User: An arginine juts from a helix of the target, Maricaulis maris pantothenate synthetase, amid acidic and hydrophobic neighbours.

The target sequence is MITQQIPHATTISALRTRVRSWREDRLSVGFVPTMGALHDGHVSLVRLAKAQCDRVVASVFVNPKQFAPGEDLDAYPRTLIDDAEKLTDAKCDLIYLPTPEAMYPDGYSAGVTLKGPALGLESAIRPHFFDGVATVVTKLFNQVRPDMAFFGEKDYQQLLVIRQLVKDLDFPINVLAGETGRDRDGLALSSRNAYLDSDQRTRAGQLNLILKAFAAALSGGASTSDATATALAAASDAFDAVDYVEARCAATLAELGDGPIDRPVRVLAAVRLGSTRLIDNMAANPPA

The starting 86-residue minibinder is GLLSFFNWKEFRREPTEETKKYFKEQMERLKSMFKEIKELGENKDPELHKEHIDLSVKILYMIYRYGFYEYLGDVQTLAVNAEKLQ

The predicted pose of the binder on its target:
């Protein structure tokens, strides 16, 4: 006998029945999509959604790499148990566990592609990655049909891809961002931080300082070319490699012309320390 | 990433009738162990708790290997409730 039932749905029909019942009661619905293996950032998004909405659905779409050949059977599905506990403790109202077949049935042939905010930056390393994100998020939005959806700001390019998706495809969904959690030196929190040795961890704190200086230079009237060159030089000095250091339009990630900024801007960087890749971003605004 | 989800076909197997029977037996065993954990009360039998979580993990693997997805919620519910009694 189960003492306490944890609310779950594994089919689109079961999910829609629960969400429809809430809507008939005029309750707002928030949505937090995840790939499982939850950490404090994901839990933080669920808590934000609970503060904004009457009911919260969190999805866990299991990554098949957790079951790859050579698997340690004692390790793989335990994250599913831990994830369910974390979501329940955060007061999630429904855990949606879409099956692989529900997301990608035999004969699946439809997809969504994006340009604009999907171009450059992370796409230089992983071409077509954001087409996959757009396709999965489109399917989940159609399945859940939330009033609001919540994504982390640390993955700023992904956030803007999803905002563009919602705008272009006319989803009646408000996309909200969760603030990036940071360590005492400003380093954006990430599971990848655990791979940094002591020297690397000290150097990693420079990313936040470089982005702050970059943002401050832009807000102080420096040209985009001069501010970018300075930030790139600082990053090249502090890190083993620099994948990018750029200033982009905050709303679209469009490239900027040279000169002082005249609109809200996002400064973004991806750098490497050994085999560990760090990303971060920060707002820069023109003078008032 | 999201593209890796297309590899699920390489992981999935069609269950035989023997596999289906074995899976249902393991589900009943899991429910029985949970009932025993609940009757004993909080933190009374660490070996039983270990056996319960180990079986839960095995069952979750079988759910994804053989497509027994309707049991996902039940197994997660049983496992989380058992751990809260540990």
């Amino acid at each position: 006998m189960i003492t306490q039932q944890i609310p779950h749905a594994t089919t689109i029909s079961a999910l829609r029945t629960r969400v429809r019942s809430w809507r008939e009661d005029r309750l707002s619905v928030g949505f937090v999509p995840t790939m499982g293996a939850l950490h404090d950032g994901h839990v933080s998004l669920v808590r934000l959604a609970k503060a904004q909405c009457d009911r919260v659905v969190a999805s866990v779409f299991v990554n098949p790499k957790q079951f790859a050949p050579g698997e340690d059977l004692d390790a793989y599905p335990r994250t599913l148990i831990d994830d369910a506990e974390k979501l329940t403790d955060a007061k999630c109202d429904l855990i949606y566990l879409p099956t692989p077949e529900a997301m990608y049935p035999d004969g699946y042939s439809a997809g969504v592609t994006l340009k604009g905010p999907a171009l450059g930056l992370e796409s230089a390393i992983r071409p077509h990655f954001f087409d996959g994100v757009a396709t999965v998020v489109t399917k989940l939005f159609n399945q859940v049909r939330p009033d609001m959806a919540f994504f982390g700001e640390k993955d700023y390019q992904q956030l803007l891809v999803i905002r563009q998706l919602v705008k272009d495809l006319d989803f009646p969904i408000n996309v909200l961002a969760g603030e990036t959690g940071r360590d005492r030196d400003g380093l954006a929190l990430s599971s990848r931080n655990a791979y940094l040795d002591s020297d690397q961890r000290t150097r990693a704190g420079q990313l936040n300082l470089i982005l702050k200086a970059f943002a401050a230079a832009l807000s102080g009237g420096a040209s985009t070319s001069d501010a970018t060159a300075t930030a790139l030089a600082a990053a090249s000095d502090a890190f083993d490699a620099v994948d990018y250091v750029e200033a982009r339009c905050a709303a679209t990630l469009a490239e900027l012309g040279d000169g002082p900024i005249d609109r809200p801007v996002r400064v973004l960087a991806a750098v490497r320390l050994g085999s560990t890749r760090l990303i971060d971003n920060m707002a820069a605004n023109p003078p008032a | 990433g999201l593209l890796s989800f297309f590899n699920w076909k390489e992981f999935r197997r069609e269950p035989t009738e023997e596999t289906k029977k074995y899976f249902k037996e393991q589900m009943e065993r899991l429910k029985s162990m949970f009932k025993e954990i609940k009757e004993l009360g909080e933190n009374k039998d660490p070996e039983l708790h270990k056996e319960h979580i180990d079986l839960s993990v095995k069952i979750l693997y079988m759910i994804y290997r053989y497509g027994f997805y309707e049991y996902l919620g039940d197994v997660q519910t049983l496992a989380v409730n058992a751990e809260k009694l540990q």

Binder I53, in helix 3, grazes that arginine, target R78, and nearby I81. Does I53E make a stronger binder, a weaker one, or neither?

Expert: All complexes here are modelled, so structures and outcomes are predictions, not measurements. This substitution gives a much weaker predicted binder, with no reliable pose. The new glutamate may repel binder E83, which already pairs with target R78. The start remains the template, the best design so far.

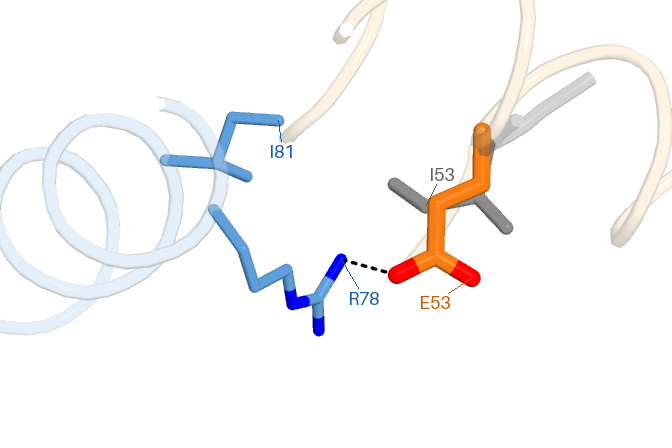
I53E beside target R78 and I81, with the old side chain gray, the new orange and target residues blue. Here and below, any dashes link polar atoms that lie close in one sampled model; the text goes by what most predictions agree on, which may be fewer bonds.

User: The next round pairs N7D in helix 1 with E83R in helix 4. N7 has no stable partner; E83 pairs with target R78 but lies near acidic D82 and E85. What is the consequence for binding?

Expert: Enhanced binding is predicted, and both substitutions enter the template. D7 forms a salt bridge with target K65. R83 bridges target D82 and E85 and rests on I81, though it sits near R78. Better charge matching probably helps, but neither substitution is tested alone.

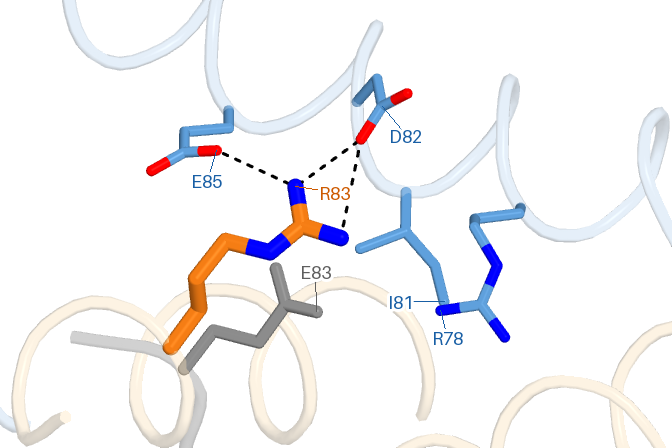
E83R with target R78, I81, D82 and E85.

User: In binder helix 4, Y69 contacts target T99 and P100 and hydrogen-bonds to E101, while binder D74 brushes target Q5. Which way do Y69H and D74E shift affinity?

Expert: Sharply downward, in the prediction. H69 keeps the packing without the hydrogen bond, E74 finds no lasting partner, and helix 4 loses backbone hydrogen bonds to target Q4 and I6. Either substitution could be loosening this helix, and neither is kept.

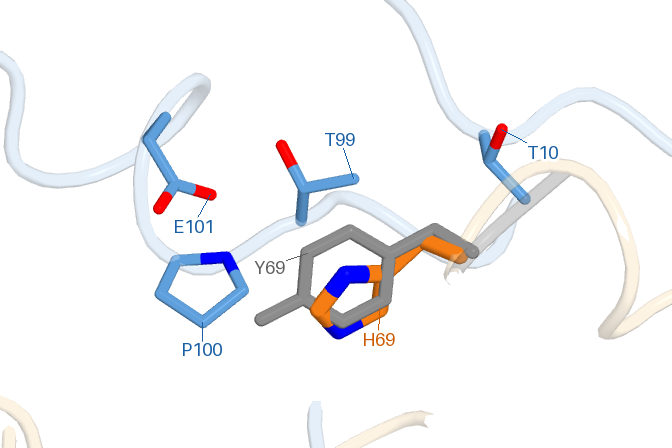
Y69H with target T10, T99, P100 and E101.

User: In the current template, I53 just reaches target R78. Is I53E here stronger, weaker or unchanged?

Expert: Stronger, as modelled, and it is kept. E53 forms a salt bridge with target R78. The likely difference from the first round is that binder position 83 now holds arginine, so E53 has no competing acid there.

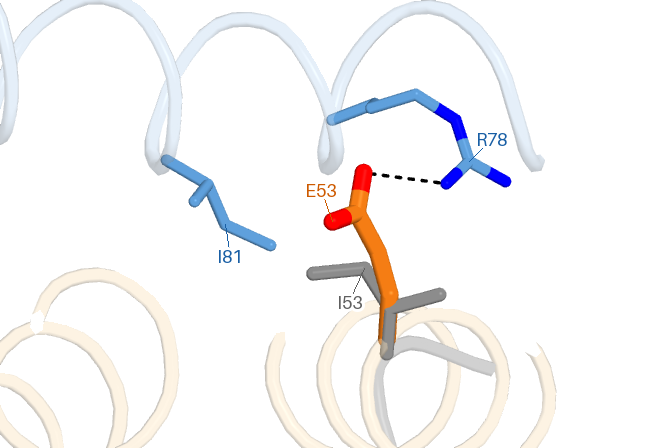
I53E with target R78 and I81.

User: F5, in helix 1, lies against target Y104. How would you summarise F5V?

Expert: Predicted binding is essentially unaltered, and F5 stays. The smaller valine loses the contact, suggesting that this aromatic pairing contributes little.

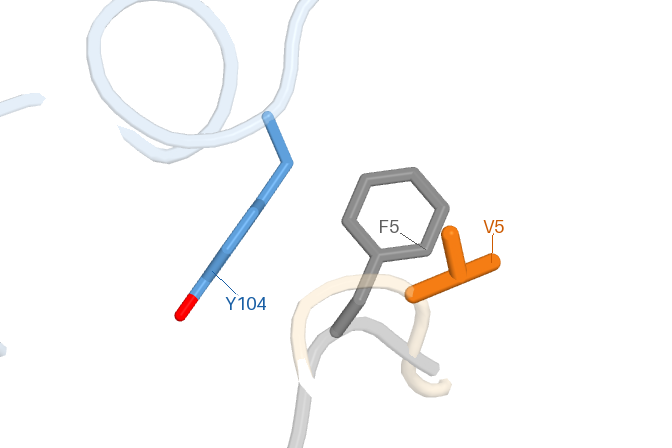
F5V with target Y104.

User: L2, in the binder's opening loop, touches target M35. Where does L2H move affinity?

Expert: In neither direction, by prediction, so L2 stays. Histidine makes no persistent contact, while binder D7 and Q76 gain contacts with target K65 and H8 respectively. The leucine appears dispensable.

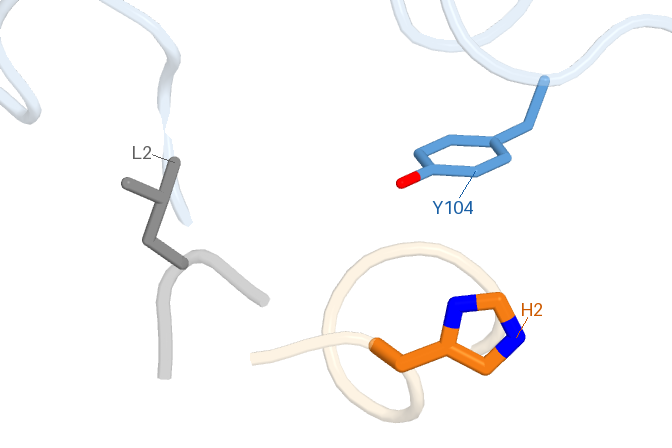
L2H with target Y104, the old binder laid onto the new pose.

User: L60, in helix 3, sits against target P77 and I81. Is L60D stronger, weaker or the same?

Expert: Far weaker in the prediction, and it is dropped. No dependable pose emerges. Aspartate probably pays heavily for shedding water against a hydrophobic patch that cannot balance its charge.

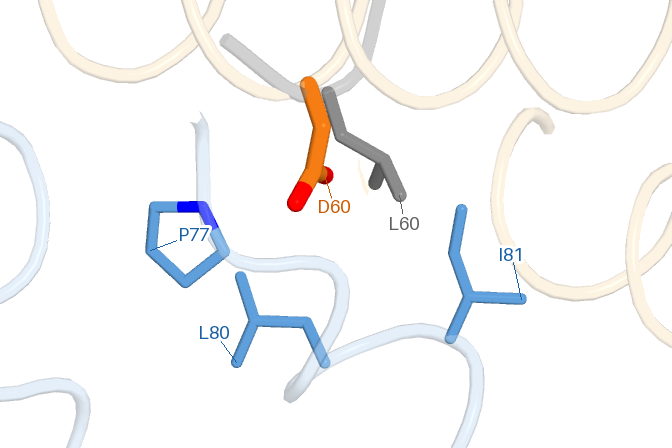
L60D with target P77, L80 and I81.

User: E53 pairs with target R78, and N81, in helix 4, touches target T3 and Q4, hydrogen-bonding to the Q4 backbone. What do E53Y and N81E do to binding?

Expert: Predicted binding is greatly reduced, so the template stands. Y53 hydrogen-bonds to target R78 and touches I81, while E81 shifts to target Q5. Both salt bridges to R78, from binder E53 and D54, disappear, as do backbone hydrogen bonds to target Q4 and I6. D54 also nears the like charge of target D74. These changes plausibly explain the drop, though the two substitutions cannot be separated.

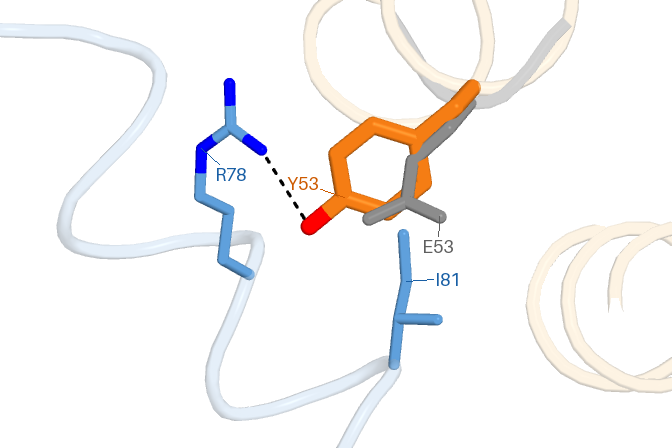
E53Y with target R78 and I81.

User: F6, in helix 1, skims target K65, while R83 bridges target D82 and E85. Which direction does affinity take with F6D and R83D?

Expert: Expected affinity falls steeply, and neither is kept. D6 has no stable partner, and D83 puts negative charge beside target E85. Despite some new packing elsewhere, binder K9 loses its bridge to target D106, and contacts with target I6 go. Charge reversal is a likely cause, but F6D may contribute.

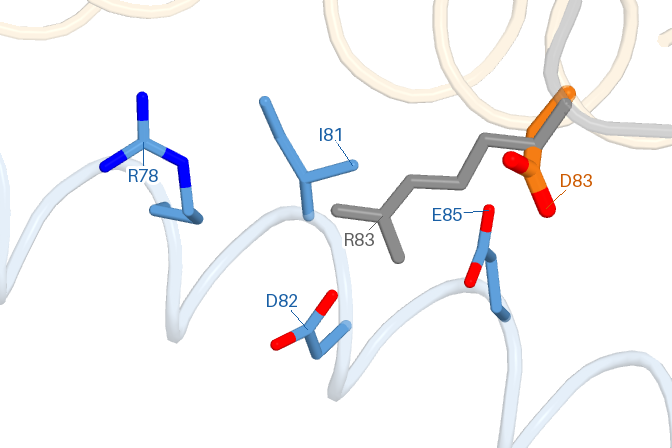
R83D with target R78, I81, D82 and E85.

User: Loop residue L3 touches target G132, and Y61, in helix 3, meets target F67. Do L3F and Y61K together rate as stronger, weaker or unchanged?

Expert: About unchanged, as computed, and neither is adopted. F3 reaches target V136, while K61 bridges target D74 and touches P77. The new contacts may simply offset the old.

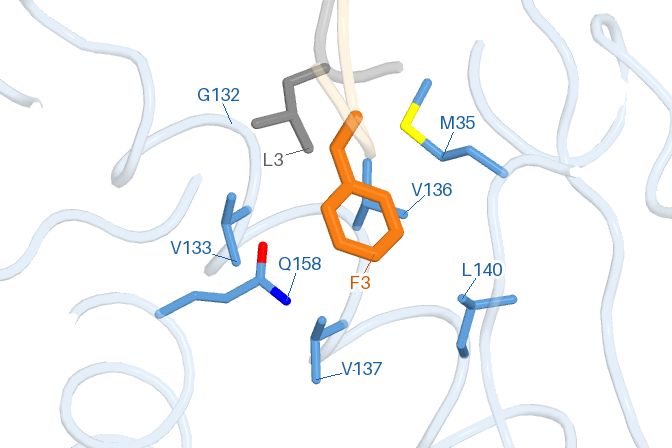
L3F with target residues including M35, G132, V133 and V136.

User: R83 rests on target I81 as well as bridging D82 and E85. What is the consequence of R83N alone?

Expert: Greatly reduced binding is predicted, so R83 stays. The model settles on no trustworthy pose. Short, neutral asparagine cannot form those salt bridges, which suggests that this template depends on them.

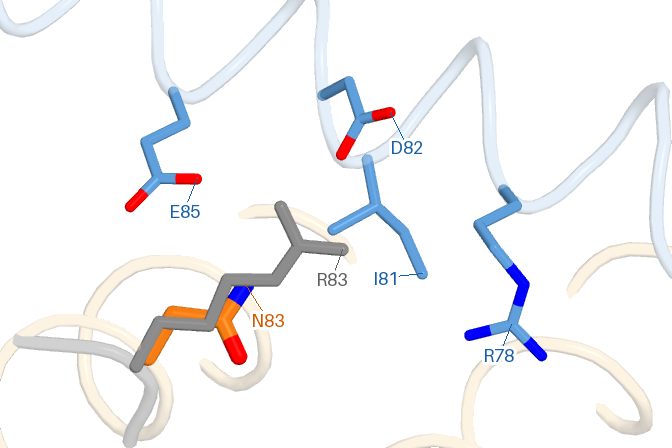
R83N with target R78, I81, D82 and E85.

User: Returning to L2 and its contact with target M35, which way does L2F push affinity?

Expert: Neither way appreciably, the prediction says, and the template holds. F2 keeps target M35 and adds V133 and V137. With histidine also neutral in effect, packing here seems to matter little.

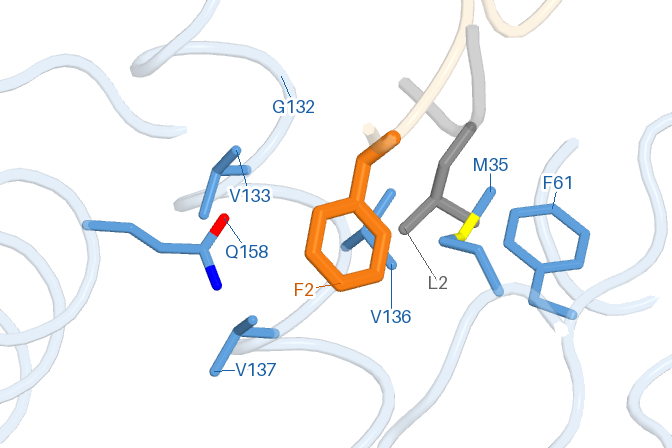
L2F with target residues including M35, V133 and V137.

User: L85, near the end of helix 4, hardly reaches target I2. Is L85W stronger, weaker or no different?

Expert: No real change is predicted, and L85 stays. Tryptophan lies against target M1 and I2, but a chain end may be too mobile to reward extra packing.

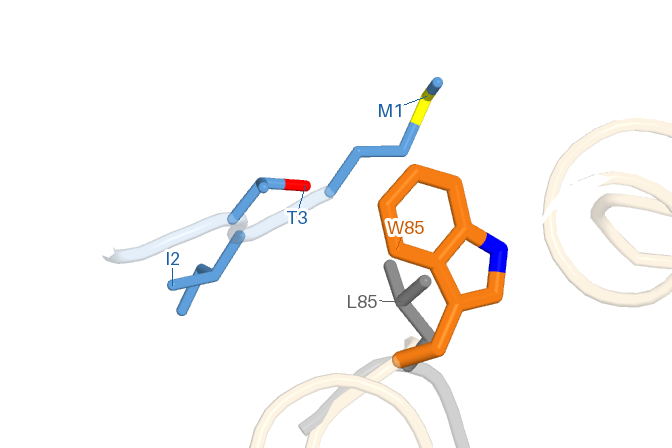
L85W with target M1, I2 and T3.

User: Q76, in helix 4, hydrogen-bonds to the backbone of target L80 and touches A84. How does Q76L affect binding?

Expert: Modelled binding is enhanced, and L76 joins the template. It nestles against target L80, I81 and A84, while binder D7 gains contact with target P64. Covering that hydrophobic patch apparently outweighs the lost hydrogen bond.

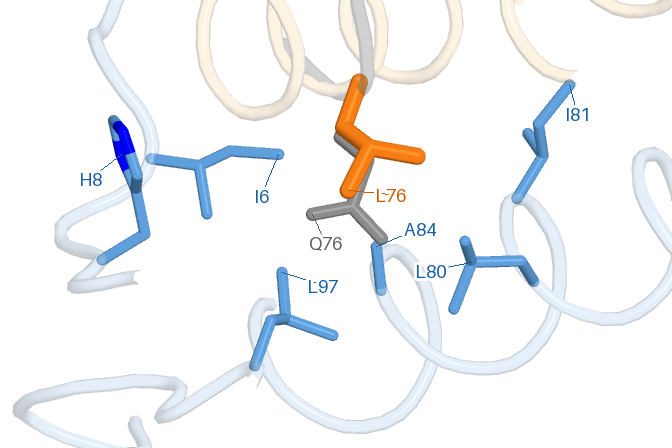
Q76L with target residues including L80, I81 and A84.

User: D7 now leans on target P64. In which direction does D7Y move affinity?

Expert: Neither; expected affinity is about the same, so D7 stays. Tyrosine contacts target P64, K65 and A68 and hydrogen-bonds to the A68 backbone. The contacts do not explain why this brings no gain.

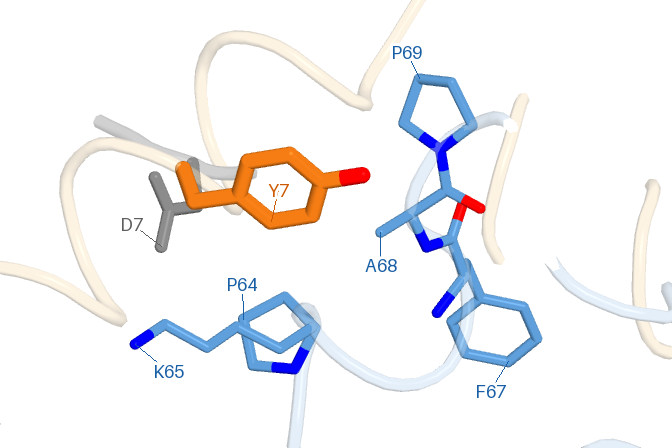
D7Y with target residues including P64, K65 and A68.

User: Which design is best overall, and what does this target want?

Expert: The best carries N7D, I53E, Q76L and E83R. It is predicted to bind far better than the start, with a confidently modelled interface.

Its sequence is GLLSFFDWKEFRREPTEETKKYFKEQMERLKSMFKEIKELGENKDPELHKEHEDLSVKILYMIYRYGFYEYLGDVLTLAVNARKLQ

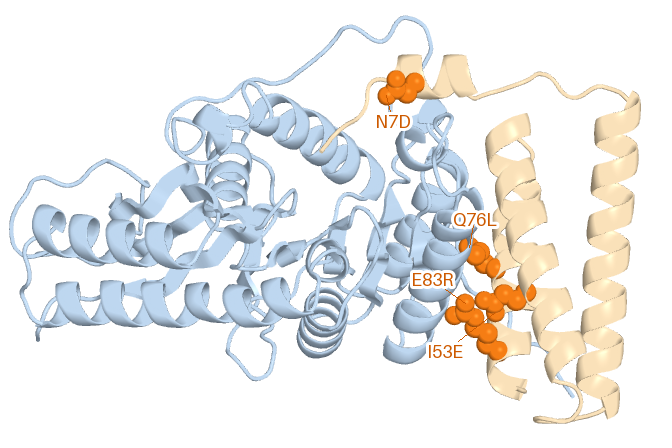
The final complex, with the target pale blue, the binder pale orange and side chains that differ from the start as orange spheres.

The predictions favor hydrophobic side chains at binder positions 60 and 76, covering target P77, L80, I81 and A84. Around that patch they favor matched charges: arginine at 83 for target D82 and E85, and acids at 53 and 54 for target R78. Binder W8, F11 and Y64 supply aromatic packing on target F67, though no round tests them.

The predictions disfavor aspartate at 60, asparagine at 83, and probably any acid at 83, especially alongside E53. Binder Y69 and the hydrogen bonds from T77 and N81 to the target backbone look worth preserving, on the evidence of paired substitutions only. Extra bulk at binder positions 2, 7 and 85 adds contacts without a predicted benefit.